# Designing a nanobody against a streptococcal DUF4176 protein

The target is a DUF4176 domain-containing protein from Streptococcus, and the sequence used here may represent one domain of it. The binding site is mostly helical, with many glutamates set among tyrosines and aliphatic side chains.

Target sequence: MTNEEYLQEIEQYIIQLKQYKEESKTLAAGMIGENFTQDEMFFVSALNRRVQFIDGIIVLLRERNLTCAGVLVRTQLDNLMRVFAAFISKDRQKFVDDYLKGKAIRNMLDVDDNKMTDVYLKGRISEYYPEIDEIYNRSSGYVHLSSVAFHETFWSDGENSLQFAIGFPPREELNIILIESAEVFCYFTKAEFDLFQKVSDSKSDFDKRLN

Starting nanobody (VHH): QVQLVESGGGLVQAGGSLRLSCAASGRTPDFHPMGWFRQAPGKEREIVGAIHSNVDVTYYADSVRGRVTISRDYAQNTVYLQMNSLKPEDTAVYYCAASRLFSLYRFARGGDPDYWGQGTQVTVSS

Predicted structure:
Amino acid sequence: MTNEEYLQEIEQYIIQLKQYKEESKTLAAGMIGENFTQDEMFFVSALNRRVQFIDGIIVLLRERNLTCAGVLVRTQLDNLMRVFAAFISKDRQKFVDDYLKGKAIRNMLDVDDNKMTDVYLKGRISEYYPEIDEIYNRSSGYVHLSSVAFHETFWSDGENSLQFAIGFPPREELNIILIESAEVFCYFTKAEFDLFQKVSDSKSDFDKRLN
Amino acid sequence: QVQLVESGGGLVQAGGSLRLSCAASGRTPDFHPMGWFRQAPGKEREIVGAIHSNVDVTYYADSVRGRVTISRDYAQNTVYLQMNSLKPEDTAVYYCAASRLFSLYRFARGGDPDYWGQGTQVTVSS
């Protein structure tokens, strides 16, 4: 994919990201109700974080900064997984309290009394968002964007076909990986929004029961 | 199991229009890219266009760009191909295809779709 093709195609994703940003602001405003709780503060802060990541990745995609875009894709996944853990937790207020006190999520329990390890959460989130499993299984060599595994693949030890660009935008051969990074980021952002919506709806149902 | 069922093929005069539909039936996972390929007699199968289910983006082959539109009905799990200004060279068997591959561009540019329809004949007469 040429740089010209990339710049034309990436605009579809940037338009989606801008829409997700506006939806995030609206949802955050809707969560601030009469009884603003500690768990709602957690979700509002996660919404603000995703807005910052959206702003950041738009700049990186336009600059074709593959390395930093990969960091934000992974960070957005981590944000999604945090929100999901809160969603399946036995008690959301206790989950948030333990989290703020520094307890690792892997040591917390879900509604079925299972420890929420990374492996467990990956399995459980794929029941709700099966595309996450496809991203890991089919795209892992291209969109598994841990800074070590992904960006070290163009580095070769022992043979003189060392292949990395010095401190600058990637070669055109890597533009498809930038597009895939945008696709994955948009998907994580959409799945996270769906989880926020489920939390918001659950609060509304609870408030109705009290009235 | 998944079945892709095309409909809307047939005979049309040059300059005419035709709308193809592809319905996924059975227990379907969410397909990320779905799209249309075509194969003319004696030629290799080629992409016509594709749409991503999770991100609102499309891809079109240069040979059809500006003349075709892909759309999706998420409630019916159906993909449509609207073809306008049809030419005799558009005569082919049109195949619906889908993939669990997340990348739209890998699907369109050389990925092997996981699922294929049986195909529907489109014939454009002069």

Residues are numbered sequentially along each chain, without an antibody numbering scheme. All structures and outcomes here are computed predictions about the interface, and none is measured.

## CDR3 and its neighboring loops

The first variant carries S103F in CDR3 and is predicted to strengthen binding relative to the starting design. The original serine rests against target Glu180 and hydrogen-bonds to it. Phenylalanine gives up that bond but lies against target Ser139, Tyr142, Glu180, Glu183 and Val184, while binder His32 gains a hydrogen bond to Glu183. The ring probably fills space that serine leaves empty. This variant becomes the best design so far.

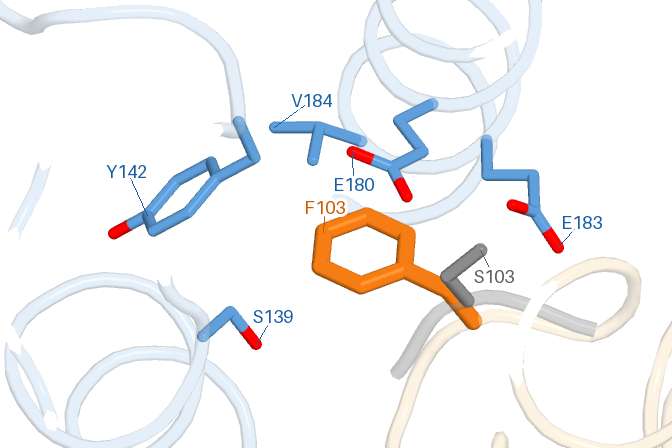
S103F beside target Ser139, Tyr142, Glu180, Glu183 and Val184, with the old side chain in gray, the new one in orange and target residues in blue. These views use one predicted model apiece and draw its polar contacts as dashes; only those that persist from model to model count as bonds in the text.

With V55T/R100T, in CDR2 and CDR3 respectively, predicted affinity increases. Val55 only grazes target Gln16 and Tyr20, whereas Thr55 packs against target Cys186 and Tyr187 and makes a backbone hydrogen bond with Tyr20. Position 100 has little contact with target Glu134 before or after, and binder His32 loses its new bond. A better-seated CDR2 may explain the gain, as may removal of an arginine that lies near target Arg138 in the starting design. The two effects cannot be separated, and both changes are carried forward.

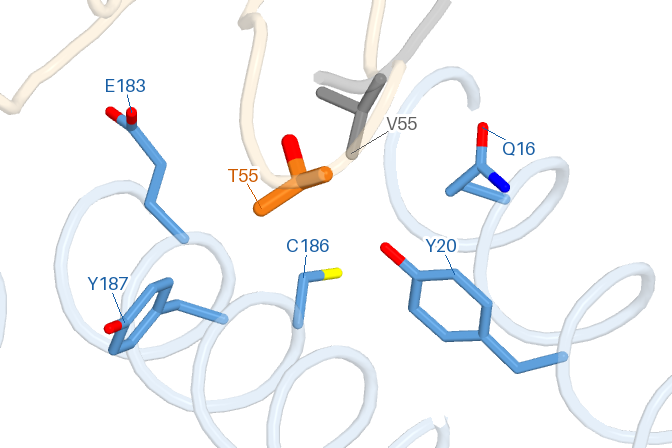
V55T with target Gln16, Tyr20, Cys186 and Tyr187.

H32L/Y59F, spanning CDR1 and CDR2, gives a much poorer predicted binder than the best design so far. Leu32 lies against target Glu131 as histidine does, but Phe59 does not keep the tyrosine's contact with target Glu9. Binder Thr55 also loses its hold on target Tyr20 and Cys186. Each change removes polar atoms beside a glutamate, which may suit this surface badly, although neither can be blamed alone. Both are discarded.

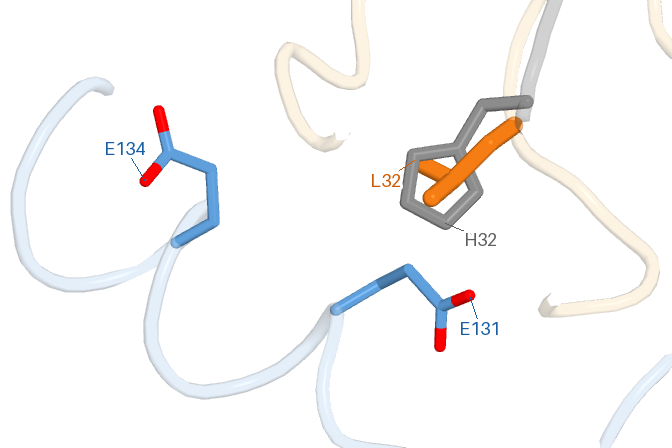
H32L beside target Glu131 and Glu134.

## CDR3 and the target's glutamates

The single CDR3 change L104D is predicted to destabilize the complex severely. Leu104 makes a backbone hydrogen bond with target Glu183, but the aspartate variant cannot be placed reliably on the target, so its contacts are unknown. A plausible cause is repulsion between the new carboxylate and Glu183. Leucine stays.

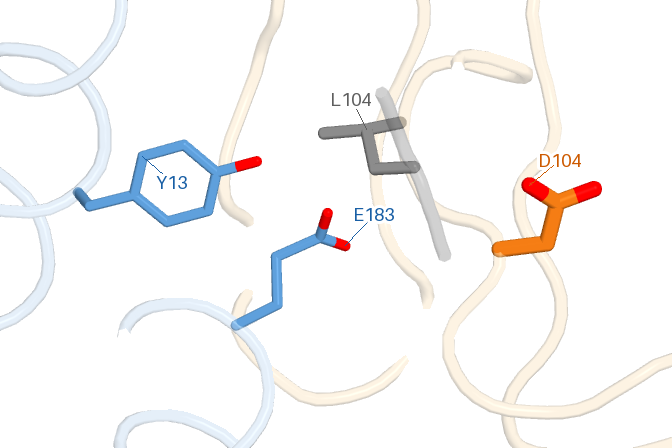
L104D, overlaid on the earlier design's pose, with target Tyr13 and Glu183.

In the same loop, L101K/F103K is predicted to weaken binding greatly. Position 101 only brushes target Glu134 with either side chain. At position 103, phenylalanine covers target Ser139, Glu180, Glu183 and Val184, and lysine retains only Glu180. Although positive charge might seem a good match for an acidic site, it probably cannot replace the ring's packing. Lys101 may also contribute to the loss, and neither change is kept.

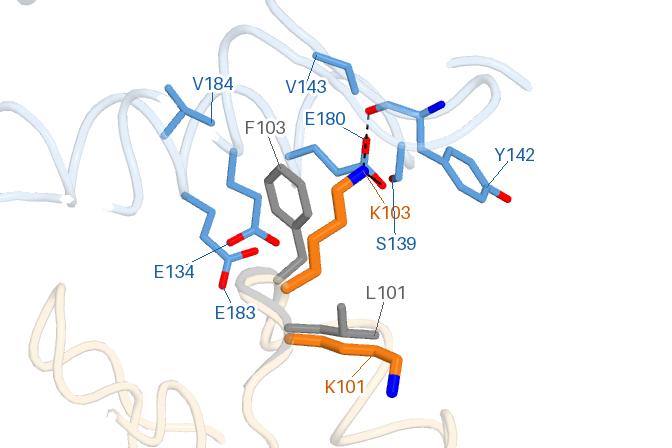
L101K/F103K with target Glu134, Ser139, Glu180, Glu183 and Val184.

## CDR2 and the target's Gln16

Predicted affinity decreases with D56T/L101H, which alters CDR2 and CDR3. Asp56 makes only glancing contact with target Gln16 and Lys190, while Thr56 hydrogen-bonds to Gln16. His101, like leucine, stays at the fringe near target Glu134. However, binder Thr55 loses its backbone bond with target Tyr20 and its packing against Cys186 and Tyr187. That disruption may outweigh the new bond, and the variant is set aside.

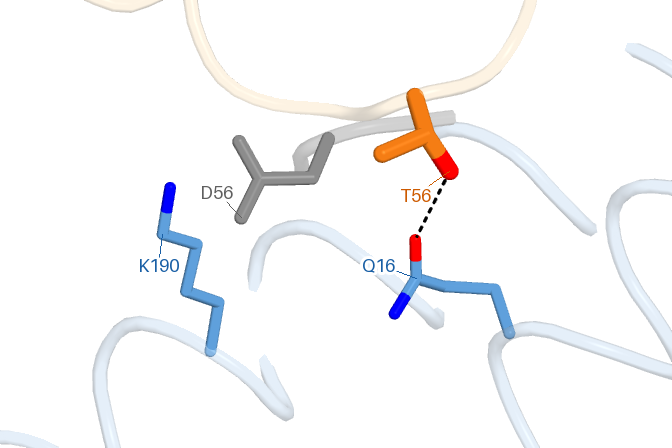
D56T with target Gln16 and Lys190.

One position along CDR2, V57S yields a poorer predicted binder. Valine nestles against target Gln12, Tyr13 and Gln16. Serine keeps the packing against Tyr13 and hydrogen-bonds to Gln16, while binder Asp62 loses its bond to target Gln8. Because the change is made alone, it suggests that nonpolar bulk is worth more here than an added hydroxyl. Valine is retained.

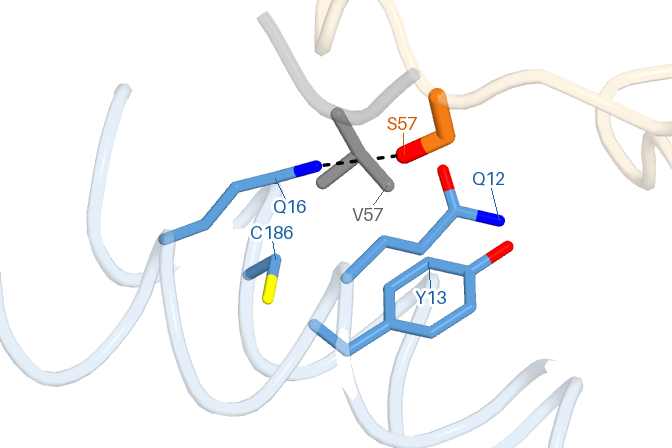
V57S among target Gln12, Tyr13, Gln16 and Cys186.

## The aromatic residues at the center of CDR3

The CDR3 variant F102Y/L104R is predicted to weaken binding sharply. In the best design so far, Phe102 lies against target Glu131, Glu134, Ile135, Glu183 and Tyr187, and Leu104 has its backbone bond with Glu183. No dependable bound arrangement emerges for the variant. The added hydroxyl may crowd a snug site, or the long arginine may not fit, but there are no new contacts to decide between these ideas. Both changes are dropped.

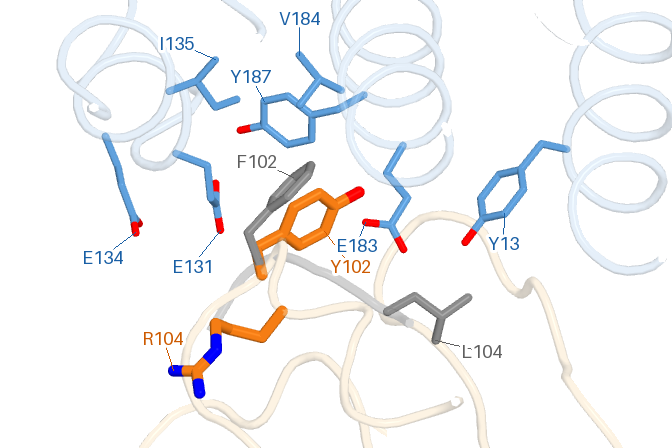
F102Y/L104R with target Tyr13, Glu131, Glu134, Ile135, Glu183 and Tyr187.

N54L/F103W, pairing CDR2 with CDR3, is predicted to stabilize the complex. Leu54 replaces asparagine's hydrogen bond to target Glu131 with packing and stays against target Tyr187. Trp103 keeps the phenylalanine's contacts with target Glu180, Glu183 and Val184, leaves Ser139, and reaches Ile135 and Arg138. Salt bridges also form from binder Asp56 to target Lys190 and from binder Arg109 to target Glu9. The broader ring plausibly fills the site more fully, though Leu54 may share the credit. This variant becomes the best design so far.

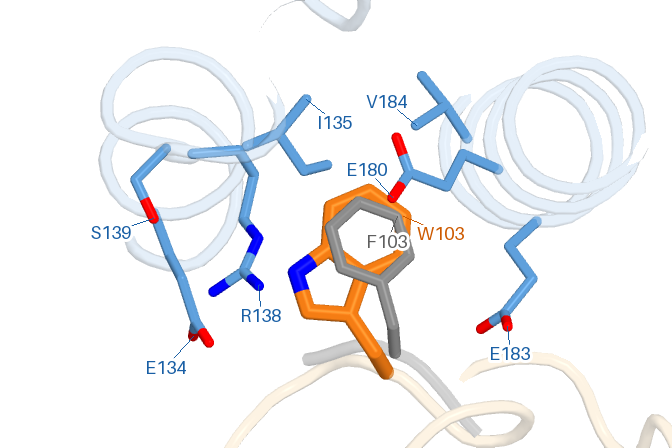
F103W with target Ile135, Arg138, Ser139, Glu180, Glu183 and Val184.

## CDR3 and the target's N terminus

Further along CDR3, R109L decreases predicted affinity. Arginine lies against target Met1 and forms salt bridges with Glu5 and Glu9, whereas leucine finds no lasting partner. Binder Arg65 picks up a salt bridge to Glu9, apparently without making up the difference. This acidic patch seems to favor a long, positively charged side chain, and Arg109 remains.

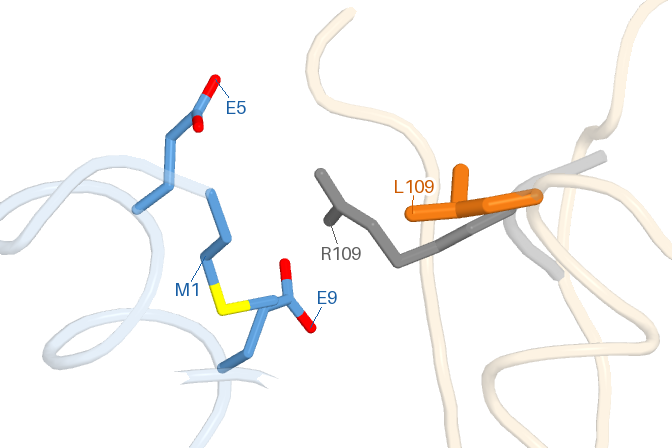
R109L beside target Met1, Glu5 and Glu9.

The CDR3 combination Y105F/R109L is a far poorer predicted binder than the best design so far. Tyr105 packs against target Ile176, Ile179 and Glu180 and hydrogen-bonds to Glu180. With both its hydroxyl and the charge of Arg109 removed, the nanobody has no trustworthy placement. The loss is greater than with R109L alone, suggesting that the hydroxyl matters when the arginine is absent. The pair is rejected.

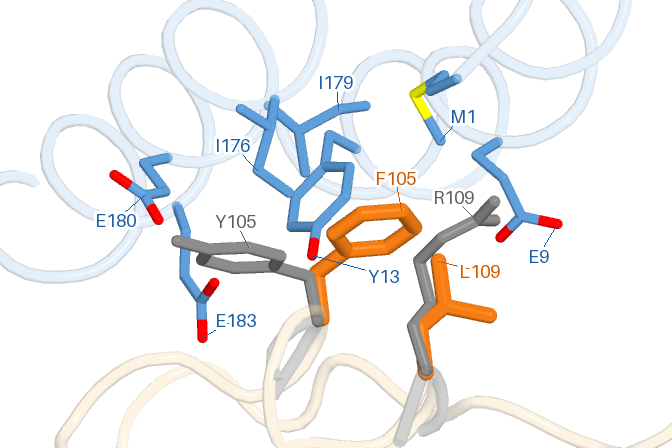
Y105F/R109L with target Met1, Glu9, Ile176, Ile179 and Glu180.

L101F/Y105F, also in CDR3, leaves predicted affinity essentially unchanged. Phe101, like leucine, only skims target Glu134. Phe105 loses target Glu180 but keeps Ile176, Ile179 and a backbone bond with Glu183, and it adds packing against Met1 and Glu9. Elsewhere, the bridge from binder Asp56 to target Lys190 disappears as one from binder Arg65 to target Glu9 appears. Gains and losses seem to balance with Arg109 present, and the best design so far stays as it is.

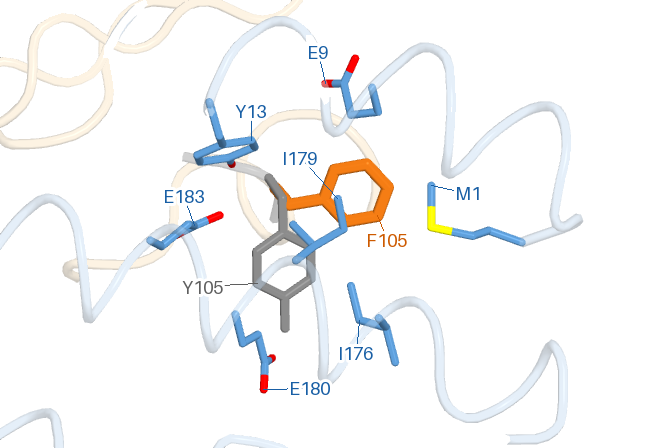
Y105F among target Met1, Glu9, Ile176, Ile179, Glu180 and Glu183.

## The surface around the target's Glu183

D56L/L104I, in CDR2 and CDR3, is predicted to weaken binding. Leu56 cannot form aspartate's salt bridge with target Lys190 and scarcely reaches the target. Ile104 keeps the backbone bond with target Glu183 and adds packing against it and Tyr13, but binder Tyr105 loses its own backbone bond with Glu183. The lost polar interactions may outweigh the extra packing. Neither change is adopted.

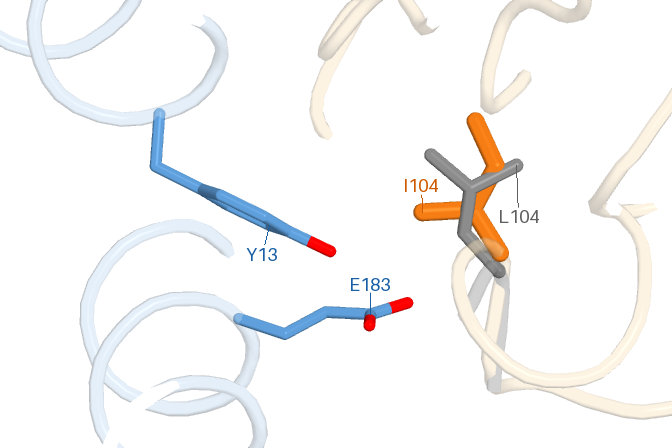
L104I beside target Tyr13 and Glu183.

The CDR3 changes L101K/L104Y are predicted to destabilize the complex. Lys101 is as marginal to target Glu134 as leucine is, and Tyr104 preserves the backbone bond with target Glu183. Binder Thr58 loses a hydrogen bond to target Gln12, while binder Ser53 gains a backbone bond with target Lys190. These contacts do not clearly explain the result. Both leucines are kept.

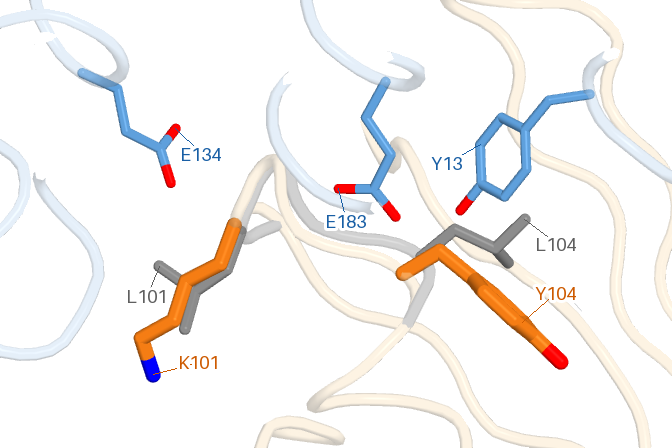
L101K/L104Y with target Tyr13, Glu134 and Glu183.

With F102H/W103K in CDR3, predicted affinity decreases steeply. Together, Phe102 and Trp103 cover target Ile135, Val184, Tyr187 and the surrounding charged residues. Their replacements give no credible model of the complex. Losing much of this nonpolar surface is the likely cause, although the share of each change is unknown. The variant is not taken forward.

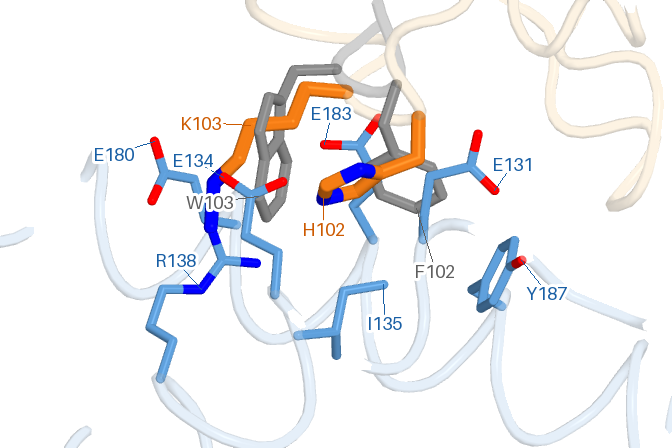
F102H/W103K with target Glu131, Glu134, Ile135, Arg138, Glu180, Glu183 and Tyr187.

## The whole interface

The best design overall carries N54L/V55T/R100T/S103W. It is a far better predicted binder than the starting nanobody, although its interface is modelled with only moderate confidence.

Final sequence: QVQLVESGGGLVQAGGSLRLSCAASGRTPDFHPMGWFRQAPGKEREIVGAIHSLTDVTYYADSVRGRVTISRDYAQNTVYLQMNSLKPEDTAVYYCAASTLFWLYRFARGGDPDYWGQGTQVTVSS

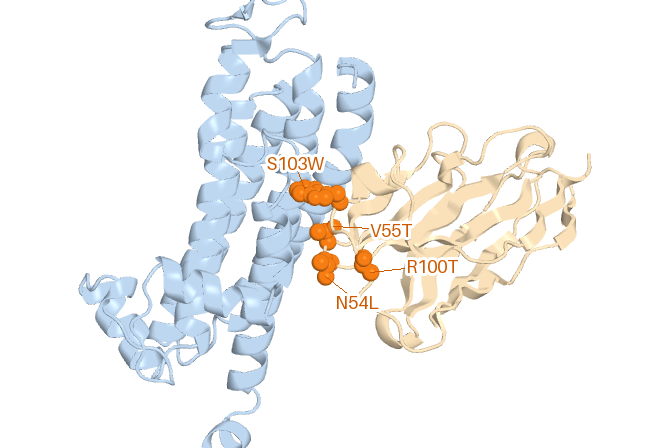
The final complex, with the target in pale blue, the binder in pale orange and the side chains that differ from the start as orange spheres.

The predictions favor a nonpolar, aromatic center in CDR3. Binder Phe102 covers target Ile135 and Tyr187, and position 103 prefers a large ring against target Glu180, Glu183 and Val184, with tryptophan in the best design. Binder Leu104 and Tyr105 make backbone bonds with Glu183, and the ring at 105 covers target Ile176 and Ile179. Phenylalanine appears tolerable there alongside Phe101 and Arg109.

Around this center, the predictions favor close CDR2 packing and specific charge pairs. Binder Leu54 and Thr55 sit against target Tyr187, and binder Val57 against target Tyr13 and Gln16. Binder Arg109 pairs with target Glu5 and Glu9, and binder Asp56 with target Lys190.

The same predictions argue against aspartate at binder position 104, serine at 57 and leucine at 109, each tested alone. Paired changes also caution against replacing Phe102 or Leu104, putting lysine at 103, or stripping the polar groups from His32 and Tyr59 together. Despite the site's acidity, positive charge appears useful where it forms a definite salt bridge, and is a poor substitute for aromatic packing.